A binder for this site on bacterial arginyl-tRNA synthetase faces a mixed chemical problem. A short helix exposes leucine and tryptophan side chains beside lysine and arginine, while a glycine-rich loop and nearby strands offer backbone groups and further charges. The binder must cover nonpolar surface without stranding polar groups away from water.

Target sequence: MLLNVSYTDKRITKKIDEAVGKPFTLKERWAMGGIGSPKLFITETSIGIRNLLILDNNLDQCNIELRPRGIILRFRSLLETYALVIPFYKLTLYKGDIGIYSIYRDHYYVKVKADTKAIQKFFIKLQNYKADNAPTSIDDL

Starting minibinder of 78 residues: GSHDPSSDVSDEEAEKSAKELAEVMKKLDPKSKEGQNLANFIKSEPEIAARLLKLLLKKDPKAGKKFLKDFGPYIPVQ

Modelled complex:
Amino acid sequence: MLLNVSYTDKRITKKIDEAVGKPFTLKERWAMGGIGSPKLFITETSIGIRNLLILDNNLDQCNIELRPRGIILRFRSLLETYALVIPFYKLTLYKGDIGIYSIYRDHYYVKVKADTKAIQKFFIKLQNYKADNAPTSIDDL
Amino acid sequence: GSHDPSSDVSDEEAEKSAKELAEVMKKLDPKSKEGQNLANFIKSEPEIAARLLKLLLKKDPKAGKKFLKDFGPYIPVQ
Repeated sequence: MLLNVSYTDKRITKKIDEAVGKPFTLKERWAMGGIGSPKLFITETSIGIRNLLILDNNLDQCNIELRPRGIILRFRSLLETYALVIPFYKLTLYKGDIGIYSIYRDHYYVKVKADTKAIQKFFIKLQNYKADNAPTSIDDL
Repeated sequence: GSHDPSSDVSDEEAEKSAKELAEVMKKLDPKSKEGQNLANFIKSEPEIAARLLKLLLKKDPKAGKKFLKDFGPYIPVQ
């Protein structure tokens, strides 16, 4: 689900919260050591996201926020903010080429540089959280 | 017009969290896993951490001084 999140909209917030859960509380965030990625530099994306990024010519960056049941990948286009909202049951993480992580939801994907220890630690935290907290079968739904 | 980031924290949540943090600080070892997680949170959300410090110093000065002693290097001075 790819949404324009530039302005607060109660209906958009509800859609996000239903898909991936409400934001973690401050107590939960400090217990987890933070819930956001560093700035991520994009190397490749699916066509829909590519078409948005090319409009700005100088923004190939995103960040990832962890939510109780999924993630939100945010990037900018023409001074607006877009969010790819991915529940864990639709999330595929793939470490392919040297120093590249790939994030998939259906036909959407984003590939990012993972060339610092901080970025690698974030993806390890994300993979561990998903393994501990995601449903593994339809019976979990 | 600008917008609200999804991570904005209300005054009510900040006050509740400062109260909970004061209790945690009574027993917290900054070298423990729990203390290191708090340090990493402060590094990732320094403006919220500064706001929590201000509330701690006002409401529970002993907890606030301990928080500043243990984590001060990670908190913005401005």

All structures and effects on binding described here were computed, not measured. Each variant made one change to the running best, which at first was the starting design.

## Variant 1

Changing proline 5 to valine was predicted to be neutral. The proline, in the binder's N-terminal loop, had no lasting contact with the target, whereas valine lay against target Ile35. This added nonpolar contact brought no clear advantage, and proline stayed.

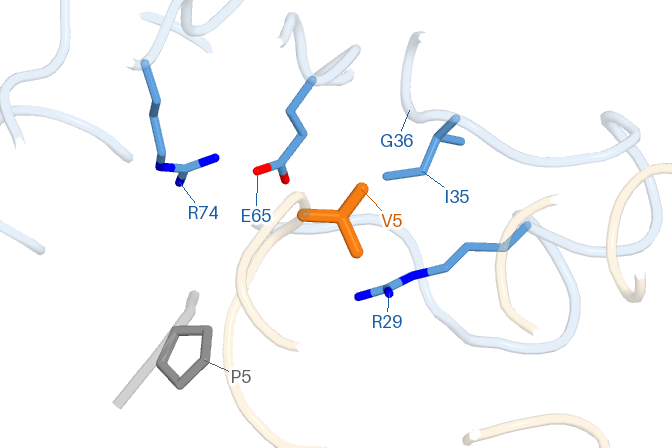
Proline 5 to valine near target Ile35, with the old binder overlaid on the new pose, the old side chain gray, the new one orange and target residues blue. The close-ups each come from a single predicted structure, whose polar contacts are dashed; the description keeps to bonds found in a majority of the models.

## Variant 2

Lysine 58 to glutamate left predicted binding about the same. Neither side chain reached the target from this position in the binder's third helix, which probably explains why reversing the charge mattered so little. The change was not kept.

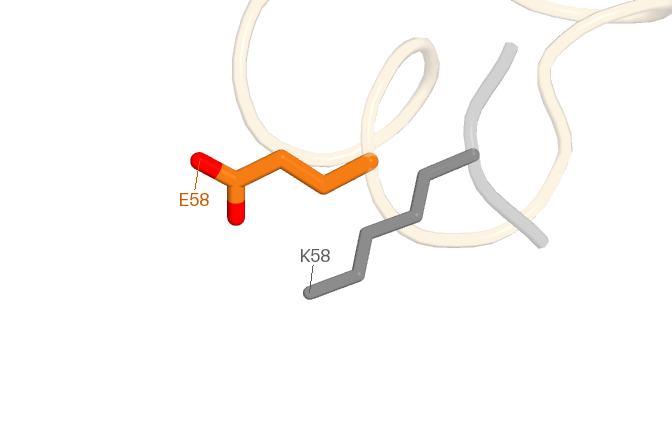
Lysine 58 to glutamate, with no target residue near enough to draw.

## Variant 3

Aspartate 4 to asparagine gave neither a predicted gain nor a loss. Aspartate, in the N-terminal loop, had no consistent partner, and asparagine only grazed target Glu65 and Arg74. Removing the charge at similar size seemed to achieve little, and the starting design remained the running best.

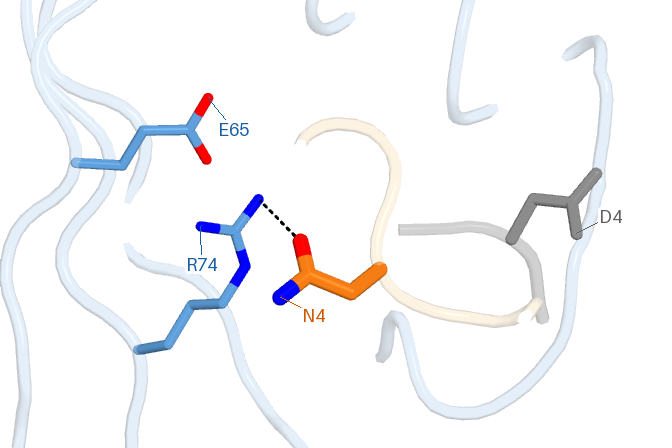
Aspartate 4 to asparagine near target Glu65 and Arg74, with the old binder overlaid on the new pose.

## Variant 4

Changing asparagine 37 to arginine produced a predicted loss. From the binder's second helix, asparagine hydrogen-bonded to the backbone of target Ala31 and fitted against that residue and Gly33. Arginine only brushed these residues and target Trp30. The short amide, apparently better suited to a close approach to backbone, was retained.

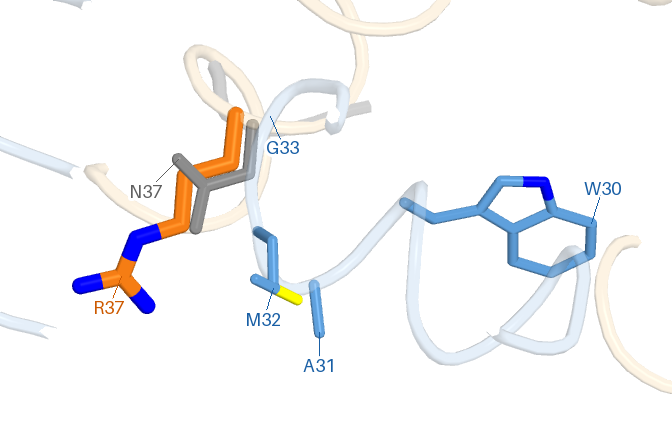
Asparagine 37 to arginine beside target Trp30, Ala31, Met32 and Gly33.

## Variant 5

Phenylalanine 41 to arginine was predicted to be strongly deleterious and was discarded. The ring, on the second helix, had rested against target Arg29, Trp30 and Gly33. The variant could not be placed reliably on the target, so its contacts were unknown. Plausibly, it suffered from losing nonpolar surface and bringing a positive charge close to target Arg29.

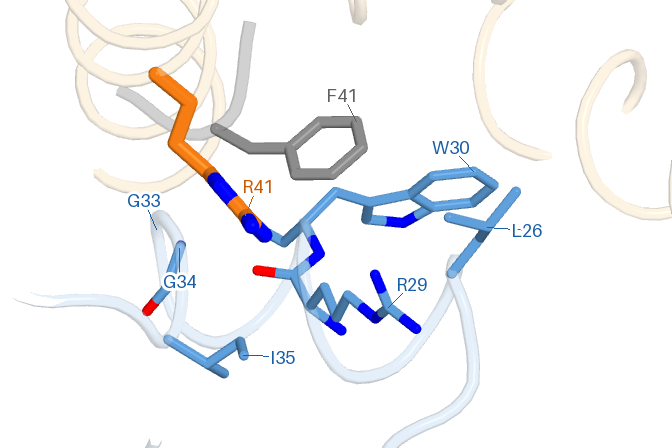
Phenylalanine 41 to arginine near target Arg29, Trp30 and Gly33, with the variant overlaid on the earlier pose.

## Variant 6

A large predicted loss followed the change of leucine 38 to arginine. Leucine, also on the second helix, had lain against target Trp30, and with arginine no dependable binding arrangement emerged. A charged group was probably a poor replacement for hydrocarbon beside the indole ring. Leucine stayed.

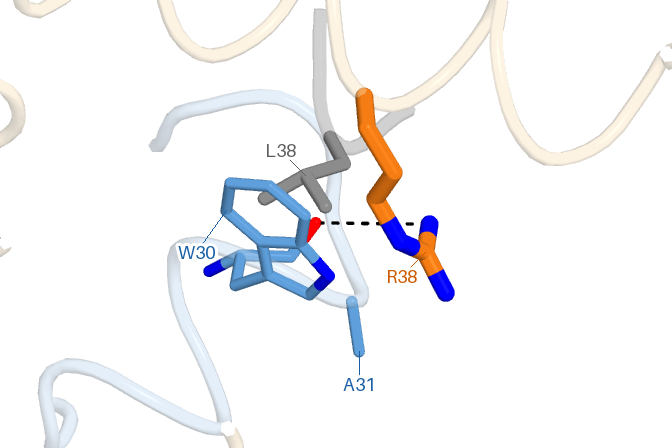
Leucine 38 to arginine beside target Trp30 and Ala31.

## Variant 7

With phenylalanine 41 changed to leucine, the design was predicted to bind better. Leucine kept the contacts with target Arg29 and Trp30, though not Gly33, and the binder settled into a different position. Binder Asp4 now reached target Val5 and formed a salt bridge with target Arg74. Binder Ser17 and Ile48 left target Leu26, and binder Asn37 no longer pressed against target Ala31.

A smaller side chain that was still nonpolar may have allowed a better overall fit. This variant became the running best.

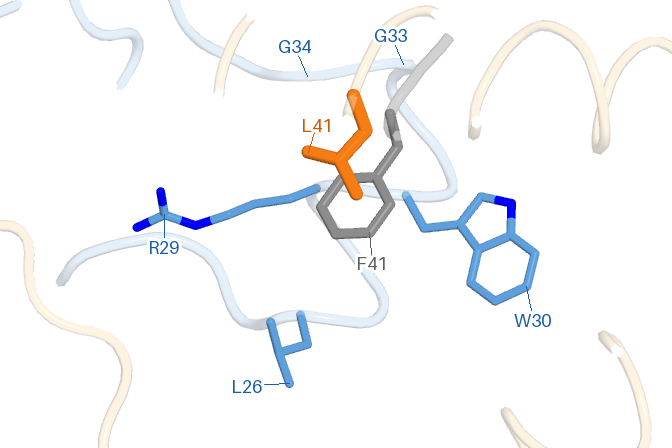
Phenylalanine 41 to leucine among target Leu26, Arg29, Trp30, Gly33 and Gly34.

## Variant 8

Leucine 28 to valine brought a predicted gain. In the loop after the binder's first helix, leucine had sat against target Trp30, whereas valine only skimmed it in this model. The contacts do not explain the gain, although a shorter side chain may fit more easily beside the ring. Val28 joined Leu41 in the running best.

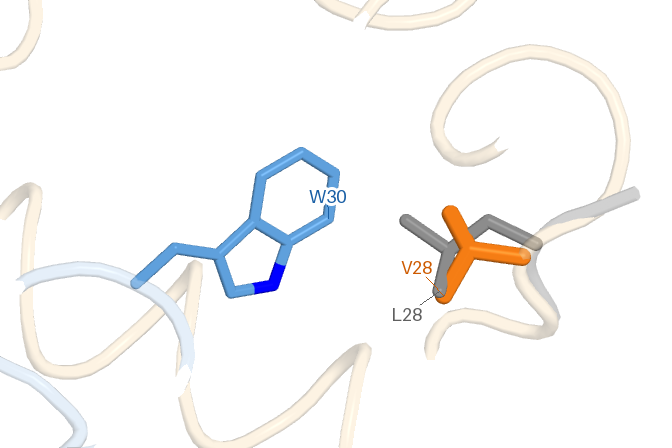
Leucine 28 to valine beside target Trp30.

## Variant 9

Changing aspartate 4 to tyrosine was predicted to be beneficial. In the model of the running best, aspartate no longer held a stable contact. Tyrosine lay across target Cys62, Asn63, Arg74, Phe75 and Arg76 and hydrogen-bonded to the backbones of target Gln61 and Arg76, while its own backbone bonded to Asn63. Nearby, binder Ser6 engaged target Arg29 and Glu65, and binder Ser7 met target Pro23, although binder Val9 left target Arg29.

A broad ring tipped with a hydroxyl offers both packing and hydrogen bonding, and it probably anchored the loop to the target's strands. Tyr4 entered the running best.

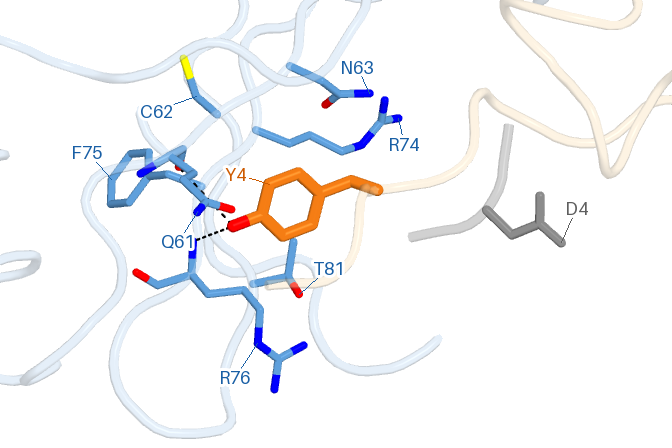
Aspartate 4 to tyrosine near target Gln61 to Asn63 and Arg74 to Arg76, with the old binder overlaid on the new pose.

## Variant 10

Returning leucine 41 to phenylalanine caused a large predicted loss. The ring kept leucine's contacts with target Arg29, Trp30 and Gly34 and added Gly33, while binder Ser17 and Ile48 returned to target Leu26. However, binder Tyr4 lost its hydrogen bond to target Arg76, and binder Ser6 lost its hold on target Arg29 and Glu65. Extra bulk seemed to buy local contact at the expense of the N-terminal loop, and leucine was kept.

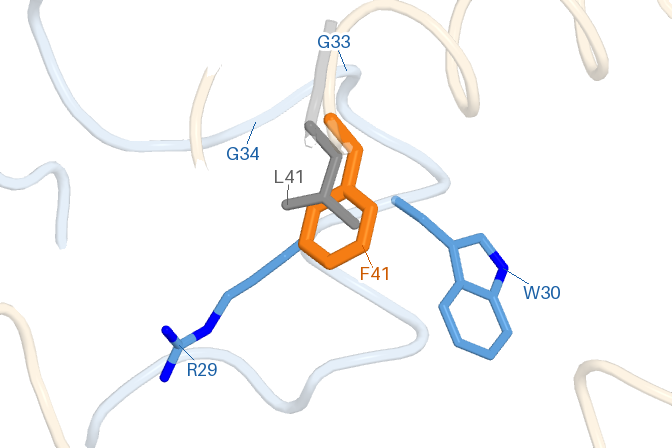
Leucine 41 to phenylalanine beside target Arg29, Trp30, Gly33 and Gly34.

## Variant 11

Valine 24 to threonine was predicted to be neutral. Both side chains met target Trp30 from the binder's first helix. Threonine has nearly the shape of valine, which may be why its hydroxyl was tolerated. The running best was unchanged.

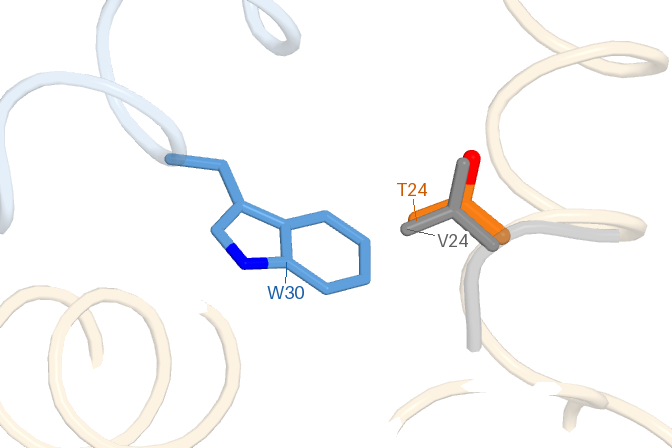
Valine 24 to threonine beside target Trp30.

## Variant 12

After the change of isoleucine 48 to leucine, the design was predicted to bind far worse. On the third helix, isoleucine touched target Arg29, but leucine met target Leu26 instead. Binder Ser6 lost its hydrogen bond to target Arg29, and binder Val9 and Glu45 parted from target Leu26 and Gly34, respectively. Since these side chains are isomers, the position of the branch was the likely cause. Isoleucine stayed.

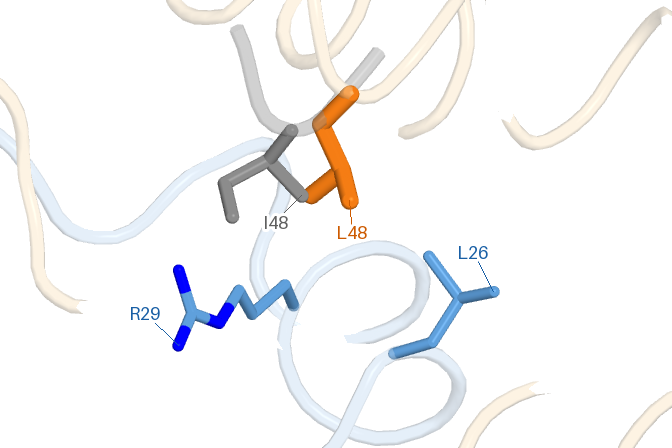
Isoleucine 48 to leucine near target Leu26 and Arg29.

## Variant 13

Alanine 14 to tyrosine gave a large predicted loss. Alanine, on the first helix, scarcely reached target Leu26, whereas tyrosine pressed against it, as now did binder Glu13, Ser17 and Ile48. The salt bridge from binder Glu20 to target Lys27 disappeared, along with the hydrogen bond from binder Tyr4 to target Arg76. The large ring may have levered the binder out of position, and it was not adopted.

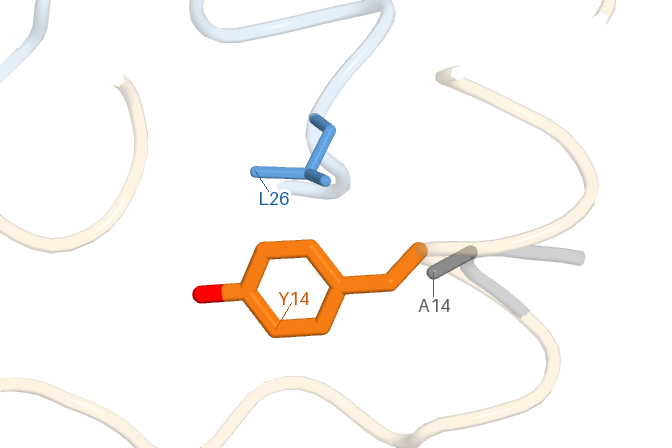
Alanine 14 to tyrosine beside target Leu26, with the old binder overlaid on the new pose.

## Variant 14

Changing leucine 41 to lysine was predicted to be highly deleterious. Leucine had fitted against target Arg29, Trp30 and Gly34, but the lysine variant yielded no trustworthy placement. Together with the arginine result, this suggested that the position tolerates positive charge poorly, even on a long hydrocarbon stem. Leucine remained.

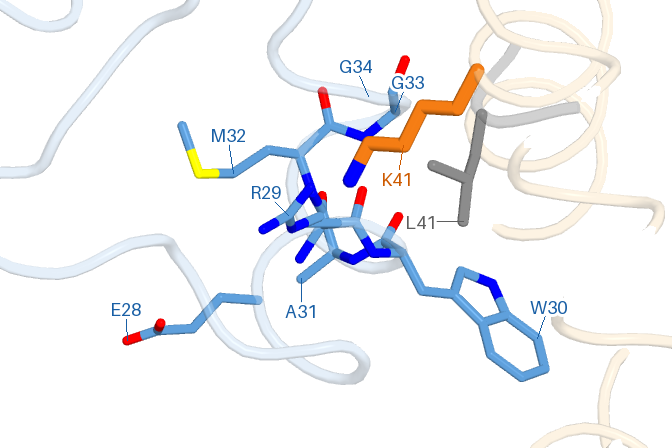
Leucine 41 to lysine near target Glu28 to Gly34, with the variant overlaid on the earlier pose.

## Variant 15

Serine 7 to tyrosine led to a predicted loss. This loop serine touched target Pro23 and hydrogen-bonded to target Glu65, Arg67 and Arg74, with further bonds from its backbone to target Arg29 and Glu65. Tyrosine made only glancing contact with target Val5 and Arg74. Binder Tyr4 and Ser6 also lost hydrogen bonds, although binder Val9 and Glu45 gained contacts. The ring was probably too large to place its hydroxyl among these charged groups, and serine was retained.

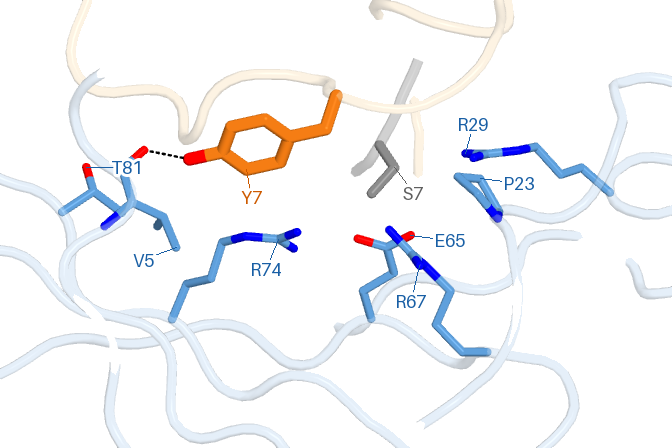
Serine 7 to tyrosine near target Val5, Pro23, Arg29, Glu65, Arg67 and Arg74.

## Variant 16

With tyrosine 4 changed to glutamate, the design was predicted to bind worse. Tyrosine's packing along the strands and its hydrogen bonds gave way to a faint contact with target Arg74. Despite the nearby arginines, a negative charge apparently could not replace the aromatic ring. Tyrosine stayed.

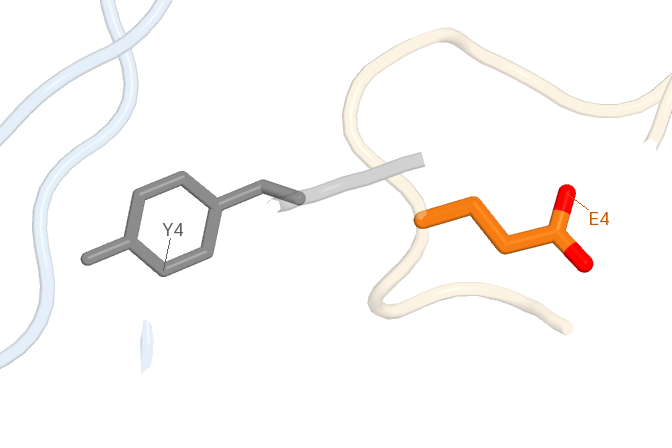
Tyrosine 4 to glutamate, with the old binder overlaid on the new pose and no target residue near enough to draw.

## Variant 17

Methionine 25 to isoleucine produced a large predicted loss and was set aside. Both residues contacted target Trp30 from the first helix, so the visible differences lay elsewhere. Binder Ser6 lost contacts with target Arg29 and Glu65, and binder Glu20 no longer lay along target Lys27. Meanwhile, binder Ser17 and Ile48 moved onto target Leu26, and binder Glu34 onto target Trp30. A branched side chain may have been unable to adapt to the indole as flexible methionine did.

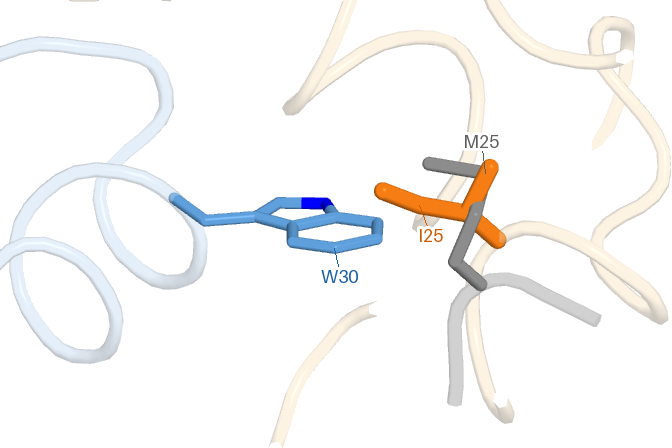
Methionine 25 to isoleucine beside target Trp30.

## Variant 18

Glutamate 34 to aspartate made no appreciable difference to predicted binding. This second-helix position hydrogen-bonded to target Trp30 through its own backbone in both designs, which would explain why shortening the side chain had little effect. Glutamate was kept.

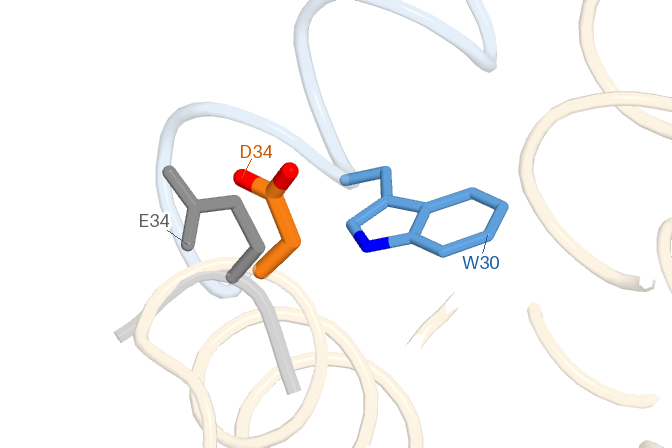
Glutamate 34 to aspartate beside target Trp30.

## Variant 19

Changing valine 28 to phenylalanine was predicted to be strongly deleterious. Valine rested against target Trp30 in the running best, and phenylalanine did too. Yet binder Tyr4 and Ser6 lost hydrogen bonds to target Gln61 and Arg29, respectively, and binder Glu20 drew back from target Lys27, while binder Ser17 and Ile48 again met target Leu26. Since valine had also outperformed leucine, space here appeared limited, and valine stayed.

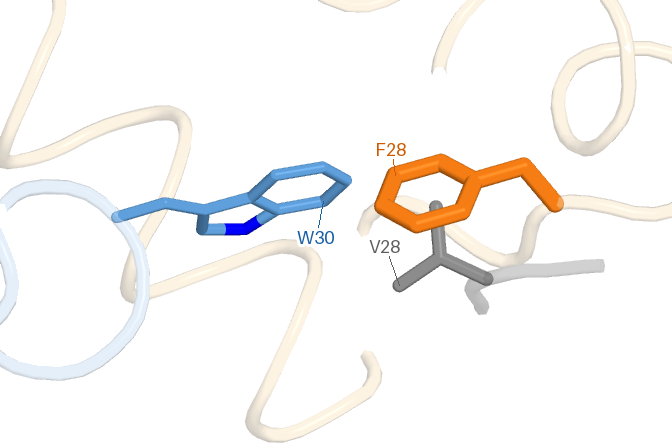
Valine 28 to phenylalanine beside target Trp30.

## What the target wants from a binder

The best design overall was variant 9, which combined phenylalanine 41 to leucine, leucine 28 to valine and aspartate 4 to tyrosine. It was predicted to bind far better than the starting design, and its interface was modelled with confidence.

Final sequence: GSHYPSSDVSDEEAEKSAKELAEVMKKVDPKSKEGQNLANLIKSEPEIAARLLKLLLKKDPKAGKKFLKDFGPYIPVQ

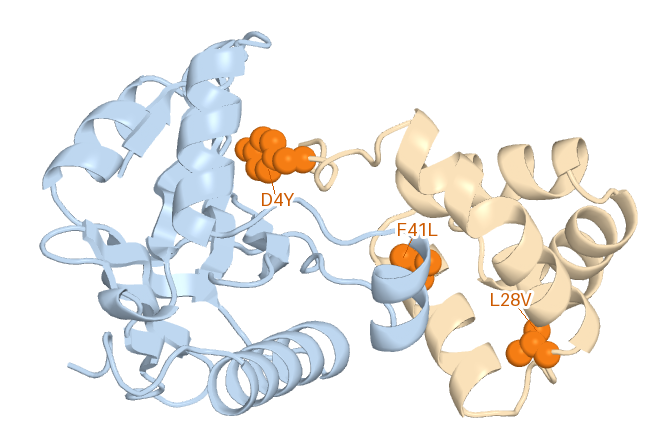
The final complex, with the target pale blue, the binder pale orange and the side chains that differ from the start shown as orange spheres.

The predictions favored a closely fitted nonpolar cradle for target Trp30, built from binder Leu21, Val24, Met25, Val28, Leu38 and Leu41. Among the residues compared, they preferred leucine at 41, compact valine at 28 and flexible methionine at 25, with isoleucine at 48 against target Arg29. Position 24 also accepted threonine. Around this core, binder Asn37 bonded to the target backbone, and binder Glu20 and Glu45 formed salt bridges with target Lys27 and Arg29, although neither glutamate was varied.

They also favored a second anchor in the binder's N-terminal loop, with tyrosine at 4 lying along the target's strands and small polar serines at 6 and 7 meeting its charged side chains.

They disfavored positive charge at binder positions 37, 38 and 41, an acid in place of Tyr4, and aromatic bulk at 7, 14, 28 and 41. Several of the largest predicted losses added contact around target Leu26 while breaking hydrogen bonds from the N-terminal loop, which suggested that a side chain served best when it let both anchors sit in place together.